Biochemist: The target is a bacterial MerR family transcriptional regulator: MIVSEVAKAAGVSADVVRYYSRIGLLNPGRNPDNGYREYTPQDVVRVSFIRKAKWLGFTLKDVKTILEKADSGESPCGEVRRIITERLQENQQRLDRLNEIQERMERAAESWALLSDSAPGDESICGLIDELACNEEMLDLCAAHKF

The starting minibinder is: NEEYDKLENEIDDLIDEFFDSIDDDEEDIPEFFNMLISGAGSFAIKEFLYRKAKTSKGKEIAKKLFDALVEYKEYERARQ

Here is the predicted structure of the unmutated complex.
């Protein structure tokens, strides 16, 4: 199979197949008659696997580790379970941080509804932000940059 | 058909030859392929290749690769 045939079978662009080949996720042989890169039906399975893993949030580095384990004849399923568990924890932490930012922005916007616009001056750029009091939720930020 | 297959293989070899001819950073290969996959215009691809090609040999490979990529896009338009 040539690049375009693999790409069509896997439902991706030829450039995706080239990329995976360049970074070593696919290792096509060469056709001895013409020297062209020659893929197999197993390469279609690998491309489809990579695309599914990426859709779930695995990185290409994660996928490389998984495929290397599978290529050695060992089941990669334990590694896959470990990685998704770590990504779930990381994602939950990101969601929690984003939720905290959202709540801070909402409270700030509510408090600003009570304030008049200010002109910039020597000691102030914008009264909305400049008059923001340091509080317990700001301690990590304020510890880096004290008011 | 056979010209299309030959052109595809030529592009594959030129990509490898190009990146072998430069001292690429870890981000160069992902950046290049992200441009191709996202359908970046010919100008953006040309600027990347010529920015990275520092030697006369590298510039020669960059020209061949760019010309092949342009021809490949024309082939894909005709196929659609």
């Amino acid at each position: 199979m040539i690049v375009s045939e693999v790409a069509k079978a896997a439902g991706v662009s030829a450039d995706v197949v080239r990329y995976y080949s360049r970074i070593g996720l696919l290792n096509p042989g060469r056709n001895p008659d013409n020297g062209y890169r020659e893929y197999t039906p197993q390469d279609v399975v690998r491309v489809s696997f990579i695309r599914k893993a990426k859709w779930l949030g695995f990185t290409l580095k994660d996928v490389k580790t998984i495929l290397e384990k599978a290529d050695s004849g060992e089941s990669p399923c334990g590694e896959v379970r470990r990685i998704i568990t770590e990504r779930l924890q990381e994602n939950q932490q990101r969601l929690d941080r984003l939720n905290e930012i959202q709540e801070r922005m909402e409270r700030a916007a509510e408090s600003w509804a009570l304030l008049s616009d200010s002109a910039p001056g020597d000691e102030s750029i914008c009264g909305l932000i400049d008059e923001l009091a340091c509080n317990e939720e700001m301690l990590d930020l304020c510890a880096a940059h004290k008011f | 058909n056979e010209e299309y297959d030959k052109l595809e293989n030529e592009i594959d070899d030129l990509i490898d030859e190009f990146f072998d001819s430069i001292d690429d950073d870890e981000e160069d290969i992902p950046e290049f392929f992200n441009m191709l996959i996202s359908g970046a215009g010919s100008f953006a691809i040309k600027e990347f290749l010529y920015r990275k090609a520092k030697t006369s040999k590298g510039k020669e490979i960059a020209k061949k690769l760019f010309d092949a990529l342009v021809e490949y896009k024309e082939y894909e338009r005709a196929r659609q």

Structural biologist: Every structure and outcome here is a computational prediction, not a measurement.

Biochemist: The first trial mutates the binder's first helix: N9Y, D16Y and D20E. N9 touches target Y36 and the R37 backbone, D16 pairs with target R22 and R37, and D20 with R22. Does predicted affinity improve?

Structural biologist: No, it drops sharply, and no reliable complex emerges. Replacing small polar groups with tyrosines may disrupt the arginine contacts, though no single mutation can be blamed.

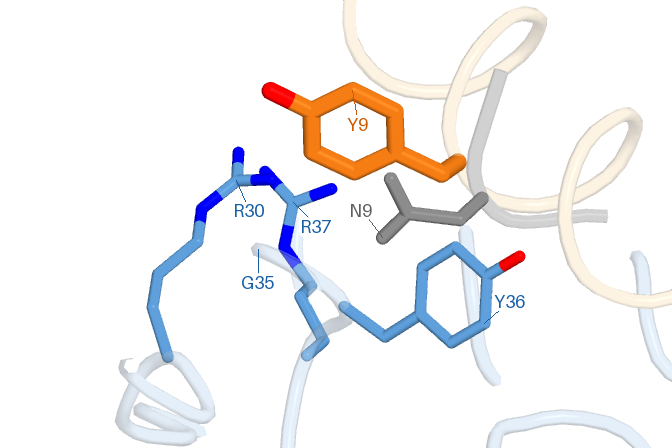
N9Y near target R30, G35, Y36 and R37, with the old side chain gray, the new one orange and target residues blue. Each close-up shows one of several predicted models, with close polar atoms joined by dashes; the description keeps to bonds found in a majority of the models.

Biochemist: L36, in the second helix, rests against target D15. Does L36Y push predicted affinity up or down?

Structural biologist: Far down, with no dependable binding pose. The ring is probably too bulky for the space leucine fills.

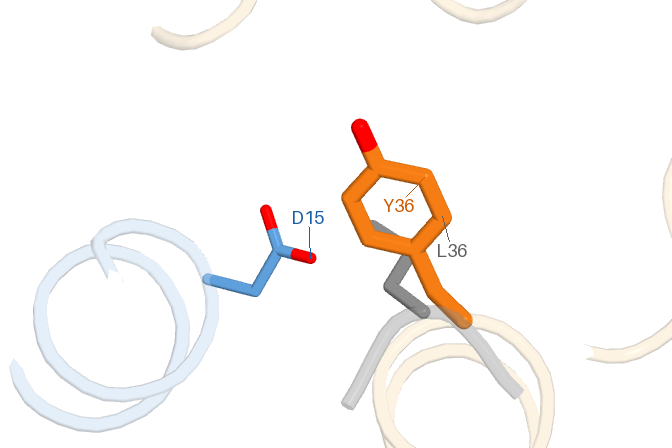
L36Y beside target D15.

Biochemist: E8 hydrogen-bonds to target S4 and forms a salt bridge with target R18. True or false: E8K makes a weaker predicted binder.

Structural biologist: True, much weaker, and its placement becomes uncertain. Reversing the charge likely turns attraction to R18 into repulsion.

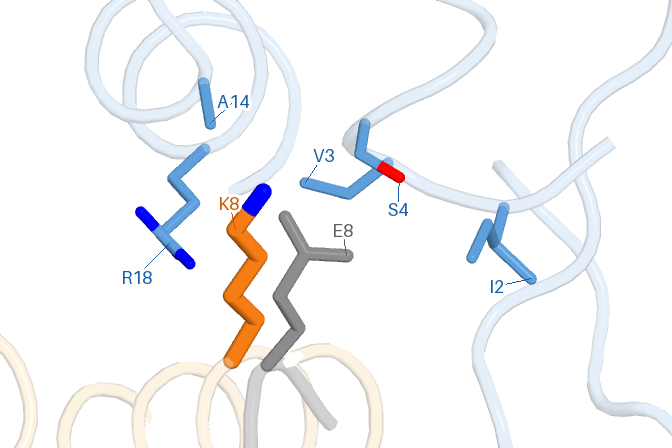
E8K among target I2, V3, S4, A14 and R18.

Biochemist: Y72, in the fourth helix, only grazes target A14 and R18. Is Y72E a predicted upgrade or downgrade?

Structural biologist: An upgrade, and it enters the parent sequence. E72 forms a salt bridge with R18, and binder E8 gains a backbone hydrogen bond there. This apparently outweighs E72's proximity to the like-charged target D15, and the loss of E8's contacts with target S4 and binder D13's bridge to target R37.

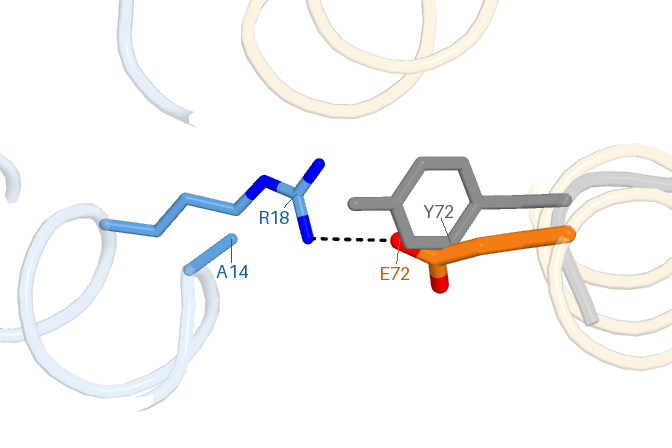
Y72E near target A14 and R18.

Biochemist: Next come D5W, F19Q and I29V. D5 leans on target I2, F19 brushes target R22, and I29 lies against target Y19 and R22. True or false: these cost predicted binding.

Structural biologist: True, a great deal is lost, and no convincing pose remains. Tryptophan may crowd its site, or valine may underfill its own, but the effects are inseparable.

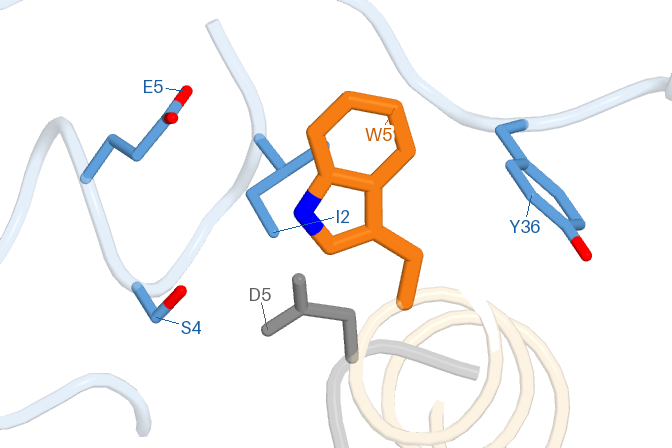
D5W near target I2, S4, E5 and Y36.

Biochemist: Consider D12E, I29M, L36Y and E72W. D12 touches target R37 and, like E72, pairs with target R18; I29 meets target Y19 and R22, and L36 target D15. Is predicted binding enhanced?

Structural biologist: No, greatly diminished, without a trustworthy complex. L36Y was damaging alone and could suffice, while tryptophan also removes the charge at 72.

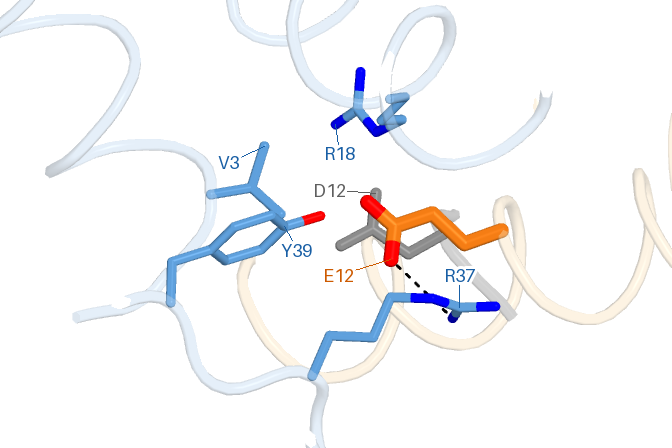
D12E near target V3, R18, R37 and Y39.

Biochemist: Now K6A, I29F, P30R and I37T. K6 skims target Y36 and P30 target Y19. I29 contacts target Y19 and R22, and I37 target D15 and V16. Does predicted affinity improve?

Structural biologist: No, it falls steeply. F29 additionally reaches target I23, but T37 loses V16. Binder F33 gains D15 while leaving R22, and binder E8 loses its backbone bond to target R18. The extra reach may come at the expense of the neighbours' fit.

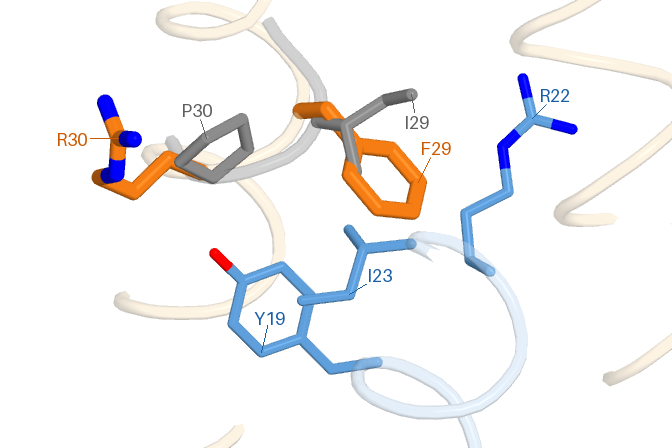
I29F and P30R beside target Y19, R22 and I23.

Biochemist: With those same starting contacts at 29, 30 and 37, do I29F, P30G and I37L move predicted affinity up or down?

Structural biologist: Down, by a lot. L37 keeps target D15 and V16, G30 loses target Y19, and binder D5 gains a hydrogen bond to target S4. Again F29 reaches target I23 while binder F33 leaves target R22. That recurrence suggests the new ring displaces F33, although I29F is never tested alone.

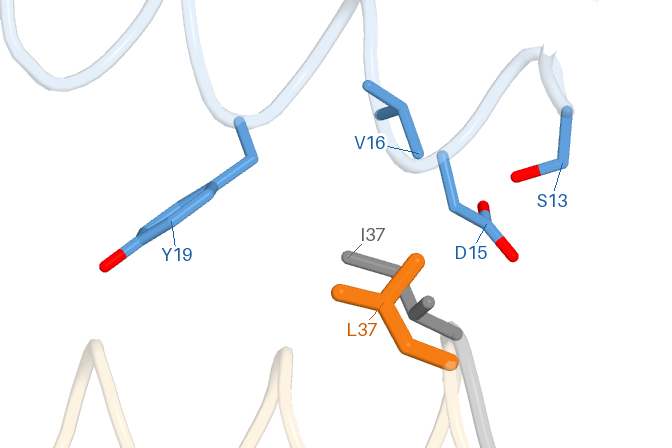
I37L near target S13, D15, V16 and Y19.

Biochemist: Take I11G, D13R, I29L and L36I. I11 sits against target R18, D13 pairs with target R30, I29 meets target Y19 and R22, and L36 target D15. True or false: predicted binding weakens.

Structural biologist: True, severely, and the binder finds no settled position. Glycine removes packing and tends to loosen helices, while arginine at 13 would face another positive charge. Either could contribute.

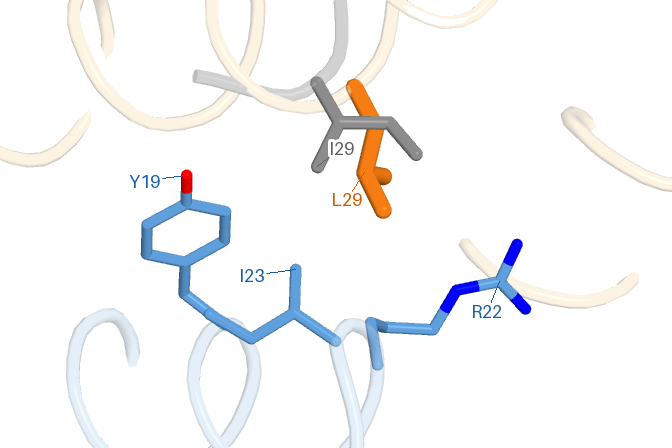
I29L beside target Y19, R22 and I23.

Biochemist: What about N9M, I29L, L36H and E72N? N9 touches target Y36, I29 target Y19 and R22, and L36 target D15, while E72 pairs with target R18. A predicted upgrade or downgrade?

Structural biologist: A large downgrade, with no credible pose. Neutralizing 72 and putting another ring at 36 are plausible causes, though neither is isolated.

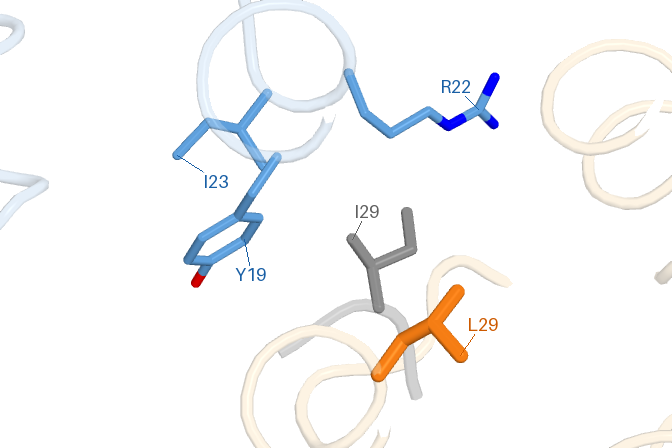
I29L near target Y19, R22 and I23, with the variant laid onto the earlier design's pose.

Biochemist: Then E8S, D12S and D24N. E8 and D12 both form salt bridges with target R18; E8 also touches target V3, and D12 target R37. D24, in a loop, has no lasting partner. True or false: these cost predicted binding.

Structural biologist: False, it gains, and all three join the parent sequence. Both serines hydrogen-bond to R18, S12 adds a backbone bond with R37, and N24 stays free. Binder D5 now bonds to target S4, and binder D13 regains R37. With E72 supplying charge, small polar groups may suit R18 better than clustered acids, but the credit is shared.

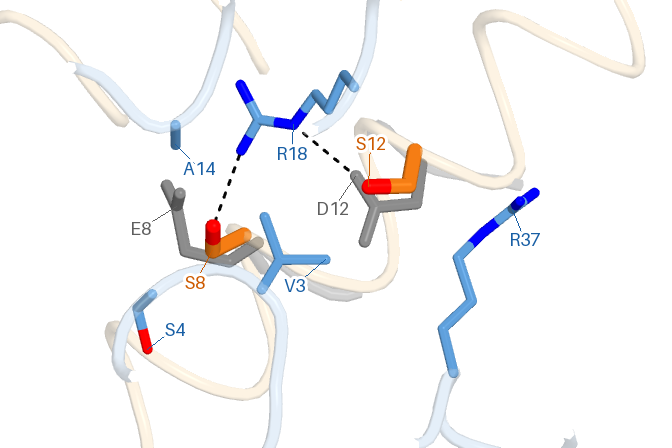
D12S and E8S among target V3, S4, A14, R18 and R37.

Biochemist: Next are D5G, D13H, F33I and E72D. D5 contacts target I2 and S4, D13 pairs with target R30 and R37, F33 spans target R18, Y19 and R22, and E72 pairs with R18. Is predicted binding enhanced?

Structural biologist: No, it is much diminished, and the pose becomes unreliable. Losing F33's broad ring and D13's charge could both matter, and aspartate may fall short of R18.

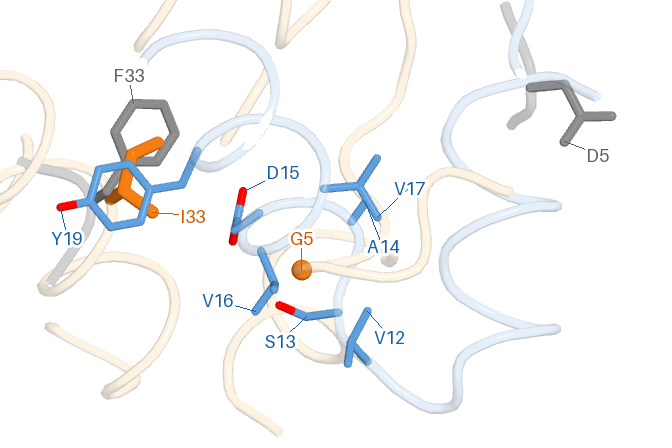
F33I and D5G, with target V12, S13, A14, D15, V16, V17 and Y19, and the variant laid onto the earlier design's pose.

Biochemist: S38, in the second helix, makes no persistent contact with the target. Does S38G improve predicted affinity?

Structural biologist: No, it holds about steady, so the parent sequence stays. Glycine makes no contact either, which probably explains the indifference.

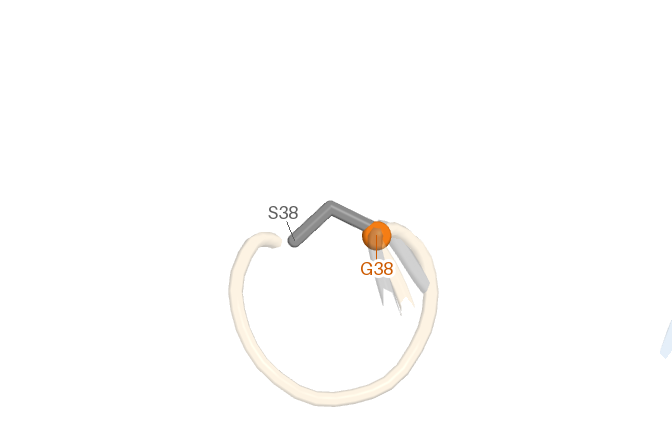
S38G, with no target residue close enough to draw.

Biochemist: S8 hydrogen-bonds to target R18. Does S8K send predicted affinity up or down?

Structural biologist: Down. Lysine keeps the backbone bond and touches target S4, but loses serine's side-chain bond to R18. As with E8K, positive charge seems poorly suited beside that arginine.

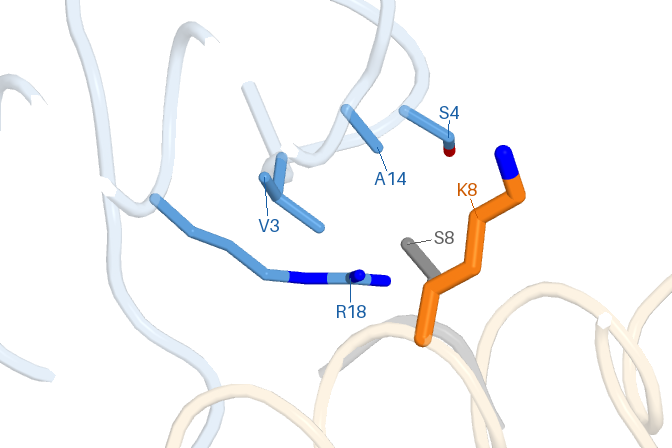
S8K near target V3, S4, A14 and R18.

Biochemist: I15, in the first helix, only brushes target R18. True or false: I15S weakens predicted binding.

Structural biologist: False; it barely shifts. Serine loses that glancing contact, which apparently contributes little. The parent sequence keeps isoleucine.

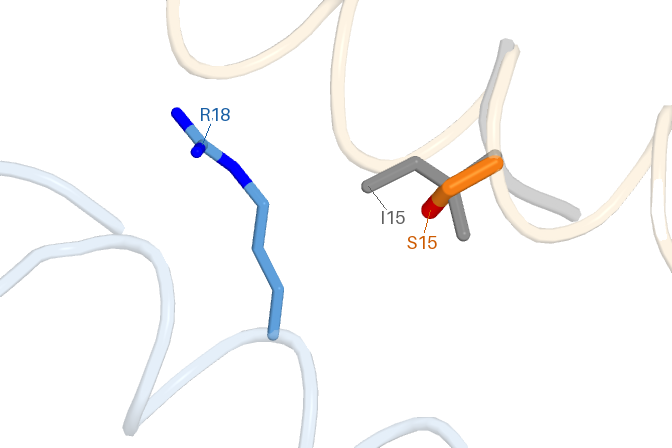
I15S beside target R18.

Biochemist: Now I11V, P30A, S42P and E74A. I11 rests on target R18 and P30 grazes target Y19, while S42 and E74, in the third and fourth helices, have no stable partners. Is that a predicted upgrade or downgrade?

Structural biologist: An upgrade, and all four enter the parent sequence. These positions keep essentially the same contacts. Elsewhere, binder N24 gains a hydrogen bond to target R22, and binder D5 loses its bond to target S4. The contacts do not clearly explain the gain; subtle changes in helix shape might.

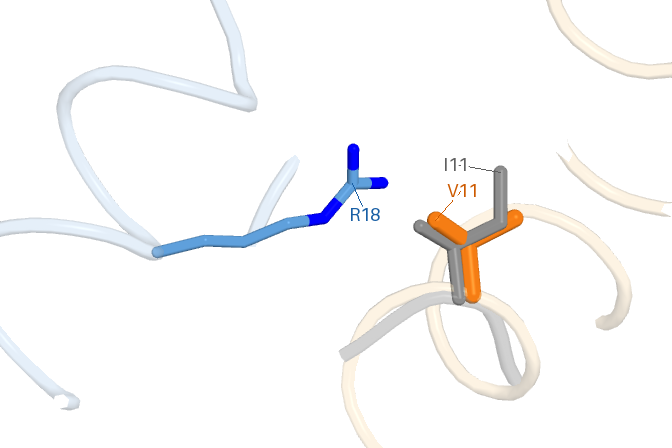
I11V against target R18.

Biochemist: Consider D20N, I29V, F33E and E72R. D20 pairs with target R22 and E72 with target R18. I29 and F33 cover target Y19 and R22, with F33 also on R18. True or false: these cost predicted binding.

Structural biologist: True, heavily, with no well-defined complex. Salt bridges and hydrophobic packing are removed together, and R72 probably repels R18.

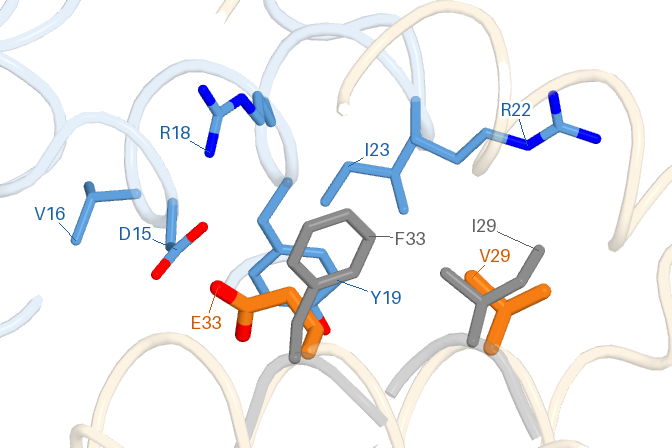
F33E and I29V near target D15, V16, R18, Y19, R22 and I23, with the variant laid onto the earlier design's pose.

Biochemist: Which design is best overall?

Structural biologist: The one carrying E8S, I11V, D12S, D24N, P30A, S42P, Y72E and E74A. It has a confidently modelled interface and far better predicted binding than the start.

Its sequence is: NEEYDKLSNEVSDLIDEFFDSIDNDEEDIAEFFNMLISGAGPFAIKEFLYRKAKTSKGKEIAKKLFDALVEEKAYERARQ

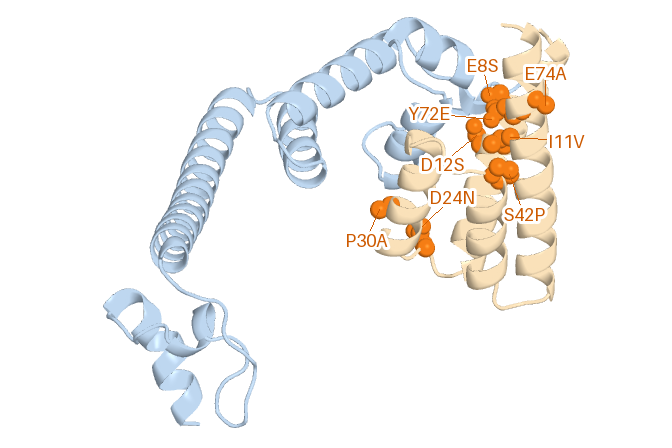
The final complex, with the target pale blue, the binder pale orange and side chains that differ from the start as orange spheres.

Biochemist: What does this target want from a binder?

Structural biologist: The predictions favor acidic and small polar partners for its arginines. Target R18 takes a salt bridge from binder E72, hydrogen bonds from S8 and S12, and packing from V11. Binder D13, D16 and D20 pair with target R30, R37 and R22, supported by N9 at the R37 backbone and N24 at R22.

They also favor keeping the second helix's hydrophobic face: binder I29 and F33 over target Y19 and R22, L36 against target D15, and I37 against D15 and V16. Binder positions 15 and 38 tolerate the smaller residues tried.

The clearest things to avoid are lysine at binder position 8 and tyrosine at 36. Replacing I29 or F33, or removing the acids at 13, 16, 20 or 72, also looks unfavorable, though that evidence comes from combined mutations.